A tyrosine sits at the very tip of the target chain, the lone aromatic residue in a site made of short helices and a loop rich in isoleucine. The target is a mobilization protein from Mammaliicoccus, or possibly one domain of it.

Target sequence: MTRSDQKAITFKITTKEYEKIKQIAKSCHMSPTEFSRHQALGNQITPTVLEVTDSENHVSSHRYNLLEKAYAKQKAKNLKITKDYQKAIENIHKDYEKVSIINQLIPYIQIDGTIDNEALKNDKDLLTALSQLDY

The binder is an 84-residue minibinder with three helices.

Starting design: SSDSISSLIKKLFILILINFFLNVIKIMKTSKSFKDIMKAGKKVAKENEKFAGKNGVDKKEVRKAHKKALKSLSELHKNVKKAK

Predicted structure:
């Protein structure tokens, strides 16, 4: 046995549930097993596309096209922030320690921008490091 | 289940929240004071709310989510000031 520190968890699901998990996992570039593991552990998964059950309605193709354009525009804005961030790091040489400390904060920031202050209060070293920044 | 419009609205809502998350990280790394952090965060929140309303995403839900995030940022500031 090459994995003596591992345990298996087995559960039964319907075929429809399996196909849904398979589709969602594929959109995250994961196997169904790996996706299920992340969900069970409460890990954050950054989806390439959030899978939804699509149904055709009487909704105007004009409205759909406008929403797709808005989605693409928002996606481009998010990418630009990431690129501008890399350039900003190169230009902030004297704040290098500050960037390092903020990077340690990132795991406590949820995807909606909400800071998990409850979990953070237990990280006294990080709180001390943040207190030493000159805000 | 959801339809094509509902699905796309949900996806756009999530991207707007991700935009706020990315902006918060950038603002914290580039601002020189917590007052400036809060001011910049509020500006992004207002812009995102306007964009959401323009595109049929629920403005009140975006406003609520960003207000929660800004409140957590203010709480962080208080906790950081008390850390010693």
């Amino acid at each position: 046995m090459t994995r003596s520190d591992q345990k298996a968890i087995t559960f039964k699901i319907t075929t429809k549930e399996y196909e849904k998990i398979k589709q969602i996992a594929k959109s995250c570039h994961m196997s169904p097993t790996e996706f299920s593991r992340h969900q069970a552990l409460g890990n954050q998964i950054t989806p390439t596309v959030l899978e939804v059950t699509d149904s055709e309605n009487h909704v105007s193709s004009h409205r759909y096209n406008l929403l797709e354009k808005a989605y693409a525009k928002q996606k481009a804005k998010n990418l630009k922030i990431t690129k501008d961030y890399q350039k900003a790091i190169e230009n902030i040489h004297k704040d290098y320690e500050k960037v390092s400390i903020i990077n340690q904060l990132i795991p406590y920031i949820q995807i909606d921008g909400t800071i998990d202050n409850e979990a953070l209060k237990n990280d006294k070293d990080l709180l001390t490091a943040l207190s030493q920044l000159d805000y | 289940s959801s339809d094509s419009i509902s699905s796309l609205i949900k996806k756009l809502f999530i991207l707007i929240l991700i935009n706020f998350f990315l902006n918060v990280i950038k603002i914290m790394k580039t601002s020189k004071s917590f007052k400036d952090i809060m001011k910049a965060g509020k500006k992004v929140a207002k812009e995102n709310e306007k964009f959401a309303g323009k595109n049929g995403v629920d403005k009140k839900e975006v406003r609520k989510a960003h207000k929660k995030a800004l409140k957590s940022l203010s709480e962080l500031h208080k906790n950081v000031k008390k850390a010693k």

Every structure and every verdict on binding here comes from computation, with nothing measured. Mutations are always in the binder, and the residues they touch are the target's.

What happens with valine in place of Ile5, arginine in place of Leu12, tyrosine in place of Ile25 and histidine in place of Ala69? Ile5 and Leu12 lie along a long target helix, between Val59 and Gln74, while Ile25 touches Ile106 and Ala69 meets Gly113 and Thr114. The variant underperforms the starting design in silico. It yields no reliable bound structure, so no single mutation can be blamed.

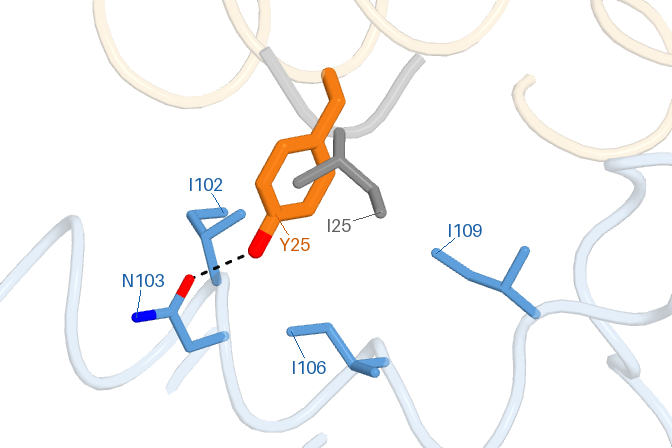
Tyrosine in place of Ile25 near Ile102, Asn103, Ile106 and Ile109, with the old side chain gray, the new one orange and the target blue. The close-ups each come from a single predicted structure, whose polar contacts are dashed; the description keeps to bonds found in a majority of the models.

How about isoleucine in place of Leu76, which rests on Ile115 from the third helix? Predicted affinity decreases, and again the binder's placement is uncertain. Branching next to the backbone may suit this helical position poorly.

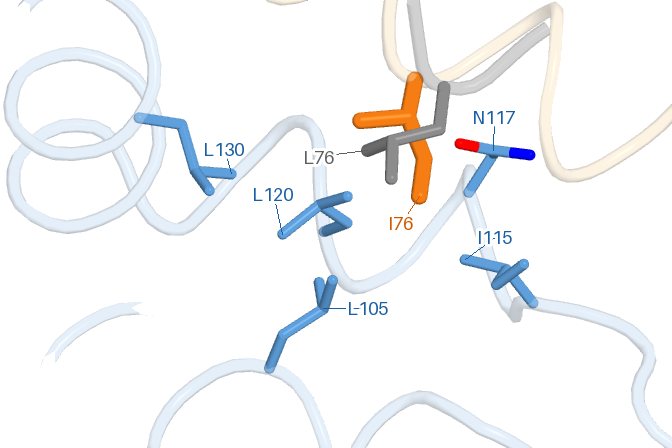
Isoleucine in place of Leu76, with the target's Leu105, Ile115, Leu120 and Leu130.

Does lysine in place of Arg63, a third-helix residue with no lasting target contact, make a difference? Predicted binding is unchanged. Lysine keeps the charge and likewise stays clear of the target, so the starting design remains the current lead.

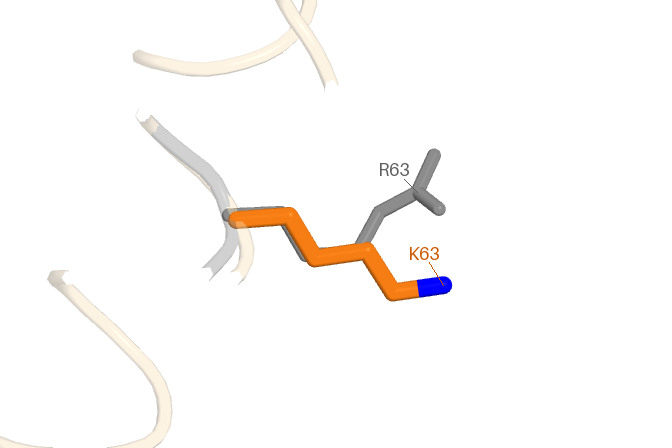
Lysine in place of Arg63, with no target residue close enough to show.

What does arginine in place of Phe21 do? This first-helix ring lies against Ile109 and Gly113 in the target's loop. The mutation is predicted to stabilize the complex, and the variant becomes the current lead. Arginine keeps both contacts, adds Ile111 and hydrogen-bonds to the backbone of Ile106, Ile109 and Gln110. A long, flexible side chain probably follows this loop better than a rigid ring.

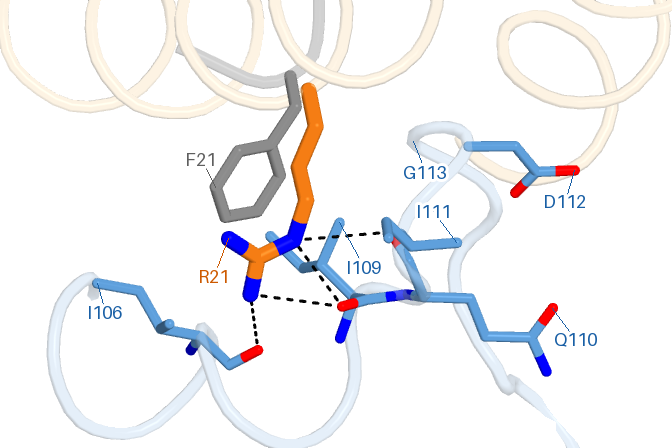
Arginine in place of Phe21, beside Ile106 and the target loop from Ile109 to Gly113.

What about proline in place of Asp3, which has no regular target contact in the binder's opening loop? Predicted affinity holds level. Proline finds no partner either, and the mutation is set aside.

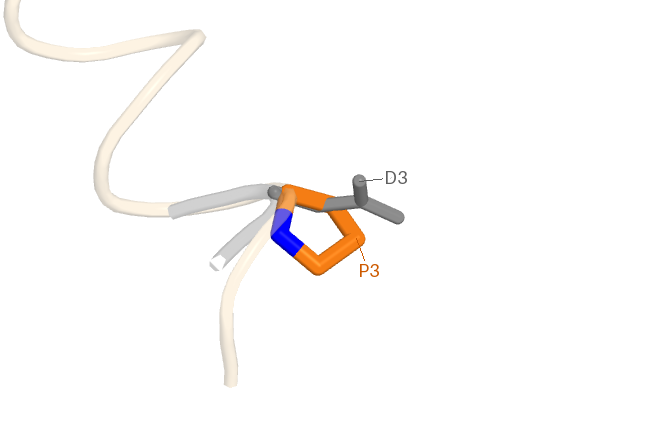
Proline in place of Asp3, with no target residue in range.

And if proline in place of Asp3 comes with lysine in place of Ile9, arginine in place of Leu15 and tyrosine in place of Lys26? Ile9 and Leu15 originally lay on the long target helix, but in the current lead none of the four holds a contact. This variant outperforms in silico, and all four mutations carry forward. The new residues make no stable contacts either, so the interface offers no direct explanation. Putting charges on exposed, greasy first-helix positions may help.

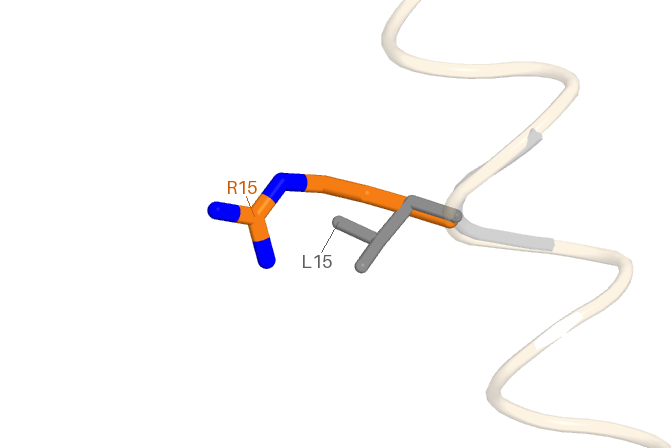
Arginine in place of Leu15, with no target residue nearby.

How does the binder take glutamate in place of Ile25, lysine in place of Ser31, glutamine in place of Ala69 and glutamate in place of Ala83? Ile25 covers Ile106 and Ile109, Ser31 makes a backbone hydrogen bond to Lys98, Ala69 touches Gly113, and Ala83 touches Leu127. Predicted affinity decreases sharply. The binder shifts, Glu25 only grazes the isoleucines, and Arg21 loses two backbone partners, although Gln69 gains a hydrogen bond to the backbone of Asp112. Placing acids against hydrophobic residues is a likely cost, but the mutations are not tested apart.

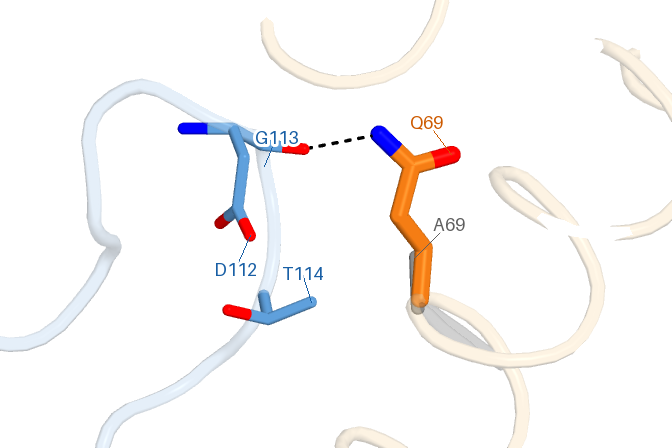
Glutamine in place of Ala69 near Asp112, Gly113 and Thr114, with the old binder laid onto the new pose.

What comes of methionine in place of Arg21, the residue hydrogen-bonded to the target's backbone? Predicted binding is about the same, and arginine stays. Methionine gives up those bonds but lies against Ile109, Gly113 and Ile115, while the binder's Ile14 and Leu22 pick up hydrophobic contacts. Length and flexibility may therefore matter as much as hydrogen bonding.

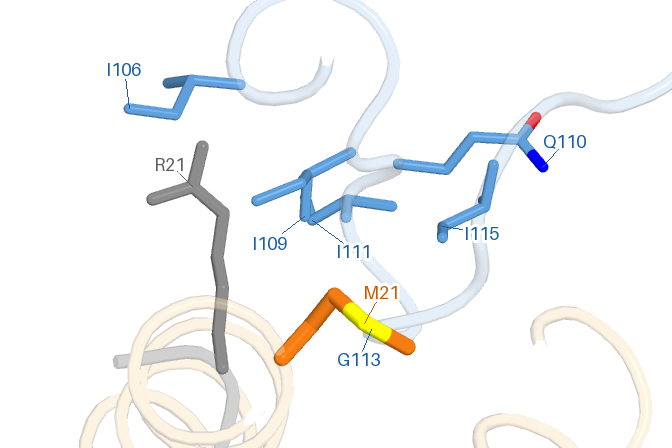
Methionine in place of Arg21, among the target's Ile106, Ile109, Ile111, Gly113 and Ile115.

What follows from proline in place of Ser2, phenylalanine in place of Leu76 and leucine in place of Asn79? Ser2 is free of the target, Leu76 touches only Ile115, and Asn79 brushes Asn117 and Lys121. Predicted binding is improved, making this the current lead. Phe76 reaches Leu105, Ile115, Leu120 and Leu130, while Leu79 settles against Asn117, Leu120, Lys121 and Leu127. With Pro2 making no contact, the likely source is the pair filling a hydrophobic hollow, though their shares are unknown.

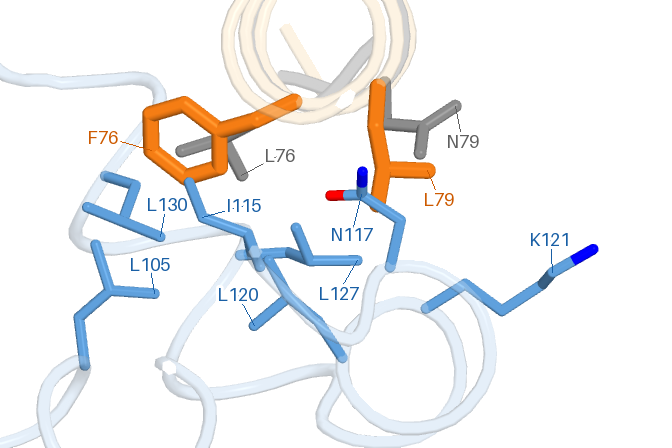
Phenylalanine in place of Leu76 and leucine in place of Asn79, with the target's Leu105, Ile115, Leu120, Leu127 and Leu130.

What is the effect of leucine in place of Arg15, isoleucine in place of Val24 and arginine in place of Lys68? The first two have no settled contact, and Lys68 skims Asp112 and Thr114. Together the mutations are predicted to destabilize the complex. The pose moves, bringing Leu15 onto Tyr71, Gln74, Lys75 and Asn78 of the long target helix. Ile24 stays out of contact, and Arg68 only skims Thr114.

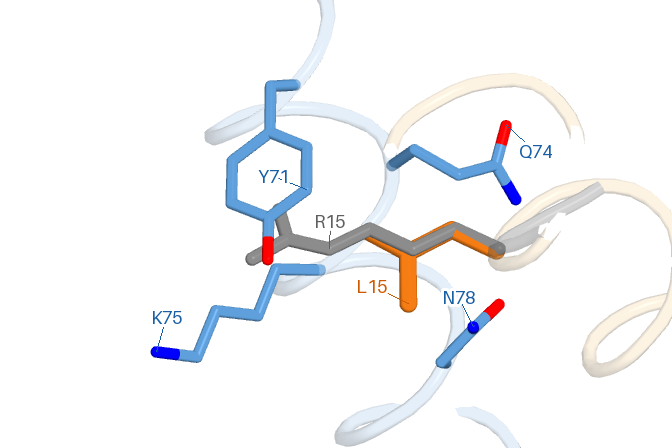
Leucine in place of Arg15 near Tyr71, Gln74, Lys75 and Asn78, with the old binder superposed on the new pose.

What does leucine in place of the non-contacting Arg15 do alone? Predicted affinity decreases here too. Leu15 makes the same contacts, and the binder's Pro3, Ile5 and Leu8 gather on the target's Tyr64. More contact is not always better: leucine may draw the binder toward a second, less favorable surface. This also suggests that Arg15 contributed to the earlier gain.

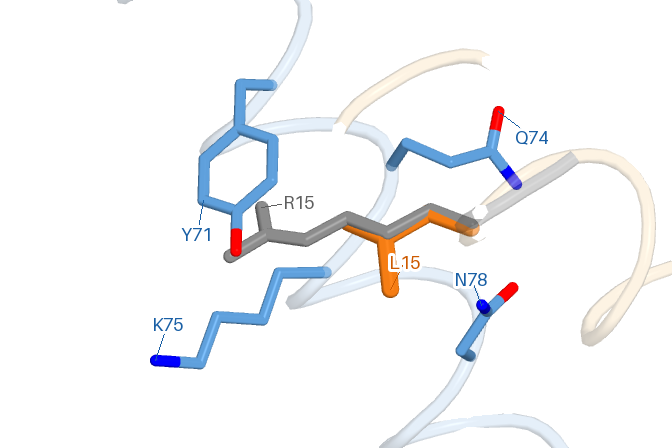
Leucine in place of Arg15 as the only mutation, overlaid on the new pose beside Tyr71, Gln74, Lys75 and Asn78.

How do isoleucine in place of Arg21, tyrosine in place of Ile25, valine in place of Lys29 and asparagine in place of Ser72 fare? Arg21 grips the loop, Ile25 covers Ile106 and Ile109, Lys29 lies on Val99 and Ile102 and bonds to Asn103, and Ser72 bonds to Ile115 and Asn117. The variant underperforms in silico. Ile21 cannot make arginine's hydrogen bonds, Tyr25 leaves its isoleucines for Ile102 and Asn103, and Val29 loses Asn103, while Asn72 preserves serine's contacts. A looser hold by the first helix is a plausible cause.

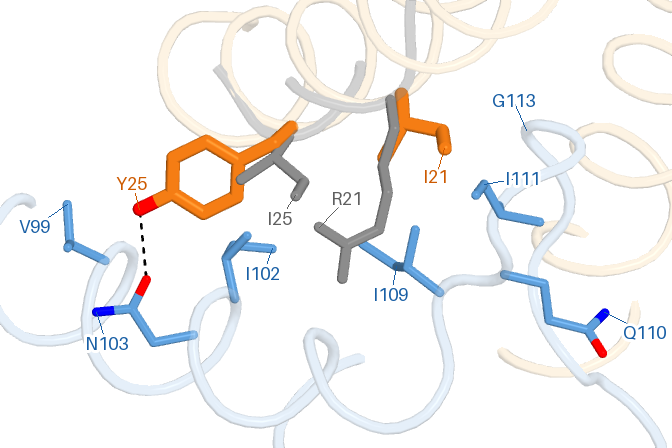
Isoleucine in place of Arg21 and tyrosine in place of Ile25, with the target's Ile102, Asn103, Ile109, Ile111 and Gly113.

What about tyrosine in place of Arg21, arginine in place of Glu75 and leucine in place of Phe76? Arg21 binds the loop backbone in the model, Glu75 hardly reaches Asn117, and Phe76 fills the hollow. Predicted binding is reduced. Tyr21 lies on the loop without hydrogen bonds, Arg75 stays marginal, and Leu76 keeps only Ile115, with the binder's Leu79 losing Leu120 and Leu127. Either the ring at 21 or the emptier hollow could be responsible.

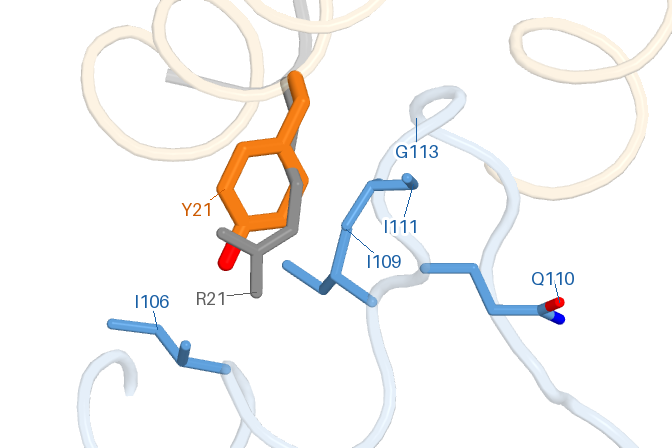
Tyrosine in place of Arg21, next to the target's Ile106, Ile109, Gln110, Ile111 and Gly113.

Where do methionine in place of Ile25, glutamine in place of Glu75 and arginine in place of Val80 lead? Ile25 sits on Ile106 and Ile109, Glu75 is at the fringe by Asn117, and Val80 rests on Leu130 and Ser131. The set is predicted to destabilize the complex. Met25 adds Ile102, Gln75 changes little, and Arg80 trades Ser131 for Tyr135 and a bond to the backbone of Leu130. These contacts do not explain the decline.

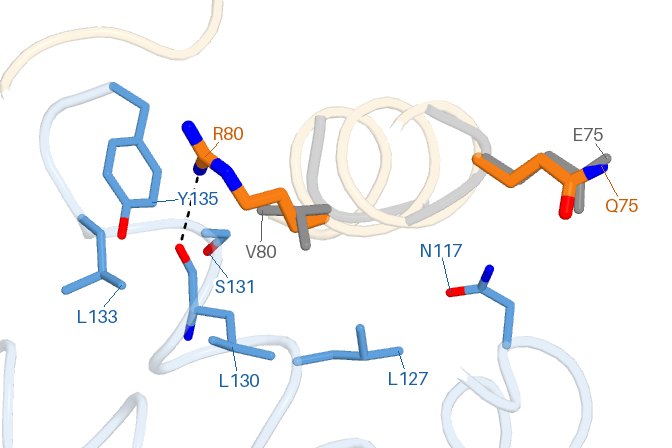
Arginine in place of Val80 and glutamine in place of Glu75, with the target's Asn117, Leu130, Ser131 and Tyr135.

What happens with serine in place of Leu17, tyrosine in place of Ser33 and tryptophan in place of Phe76? Leu17 touches Asp112, Ser33 just reaches Tyr135, and Phe76 occupies the hollow. Predicted affinity is essentially unchanged, so the current lead stands. Ser17 and Tyr33 echo the old contacts, while Trp76 keeps Leu105 and Ile115 and exchanges Leu120 and Leu130 for Tyr135. A larger ring seems tolerable, at least in this company.

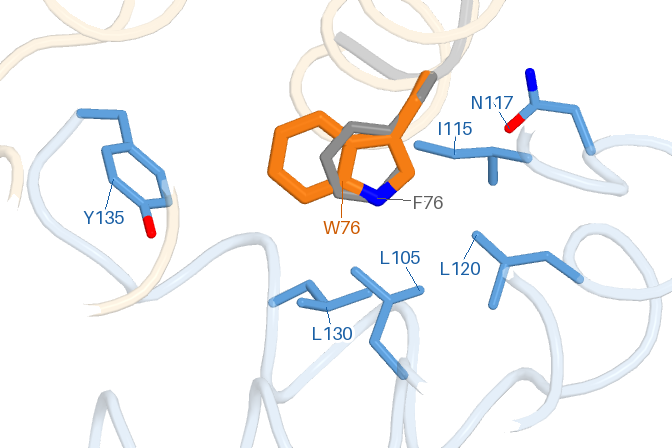
Tryptophan in place of Phe76, among the target's Leu105, Ile115, Leu120, Leu130 and Tyr135.

How about aspartate in place of Ser1, isoleucine in place of Arg21, valine in place of Ile37 and leucine in place of Phe76? Ser1 touches nothing consistently, Arg21 holds the loop, Ile37 meets Tyr135 from the second helix, and Phe76 sits in the hollow. Predicted binding is greatly reduced. Asp1 stays free, Ile21 lacks the hydrogen bonds, Val37 falls short of Tyr135, and Leu76 retains only Leu105. Shrinking three contact residues at once probably compounds the losses.

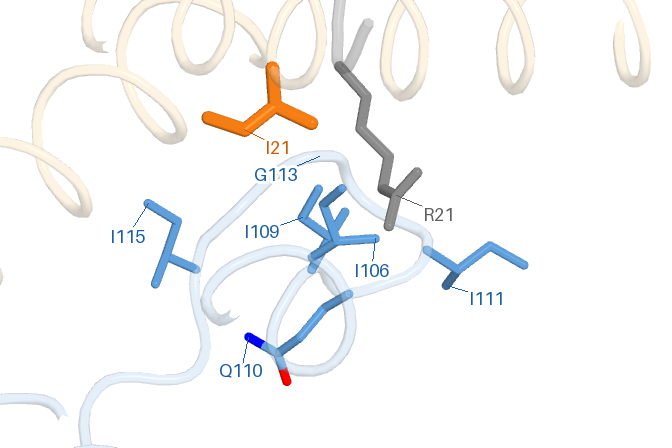
Isoleucine in place of Arg21, with the target's Ile106, Ile109, Ile111, Gly113 and Ile115.

The best design is thus the variant that introduced Pro2, Phe76 and Leu79, on top of Arg21, Pro3, Lys9, Arg15 and Tyr26. It far outperforms the start in silico, with a confidently predicted interface.

Final design: SPPSISSLKKKLFIRILINFRLNVIYIMKTSKSFKDIMKAGKKVAKENEKFAGKNGVDKKEVRKAHKKALKSLSEFHKLVKKAK

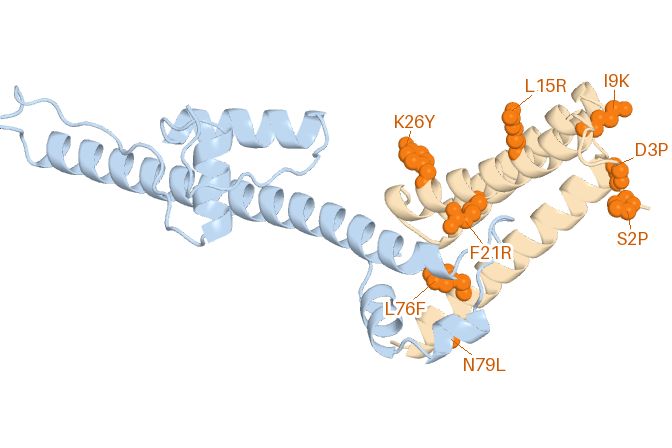
The final complex, with the target pale blue, the binder pale orange and the side chains that differ from the start as orange spheres.

The predictions favor a binder focused on the target's stretch from Lys98 to Tyr135. Binder position 21 wants a long, flexible side chain against the loop, arginine or methionine. An aromatic residue at 76, together with leucine at 79, suits the hollow lined by the target's Leu105, Ile115, Leu120, Leu127 and Leu130. Around these, the best design keeps hydrophobic Ile25, Met28, Ile37 and Val80 and hydrogen-bonding Lys29 and Ser72, none of them tested alone.

The clearest things to avoid are phenylalanine at 21, isoleucine at 76 and leucine at 15, where arginine is preferred even without a contact. With less certainty, the predictions also discourage acids facing the hydrophobic surface and smaller side chains at the main contact positions.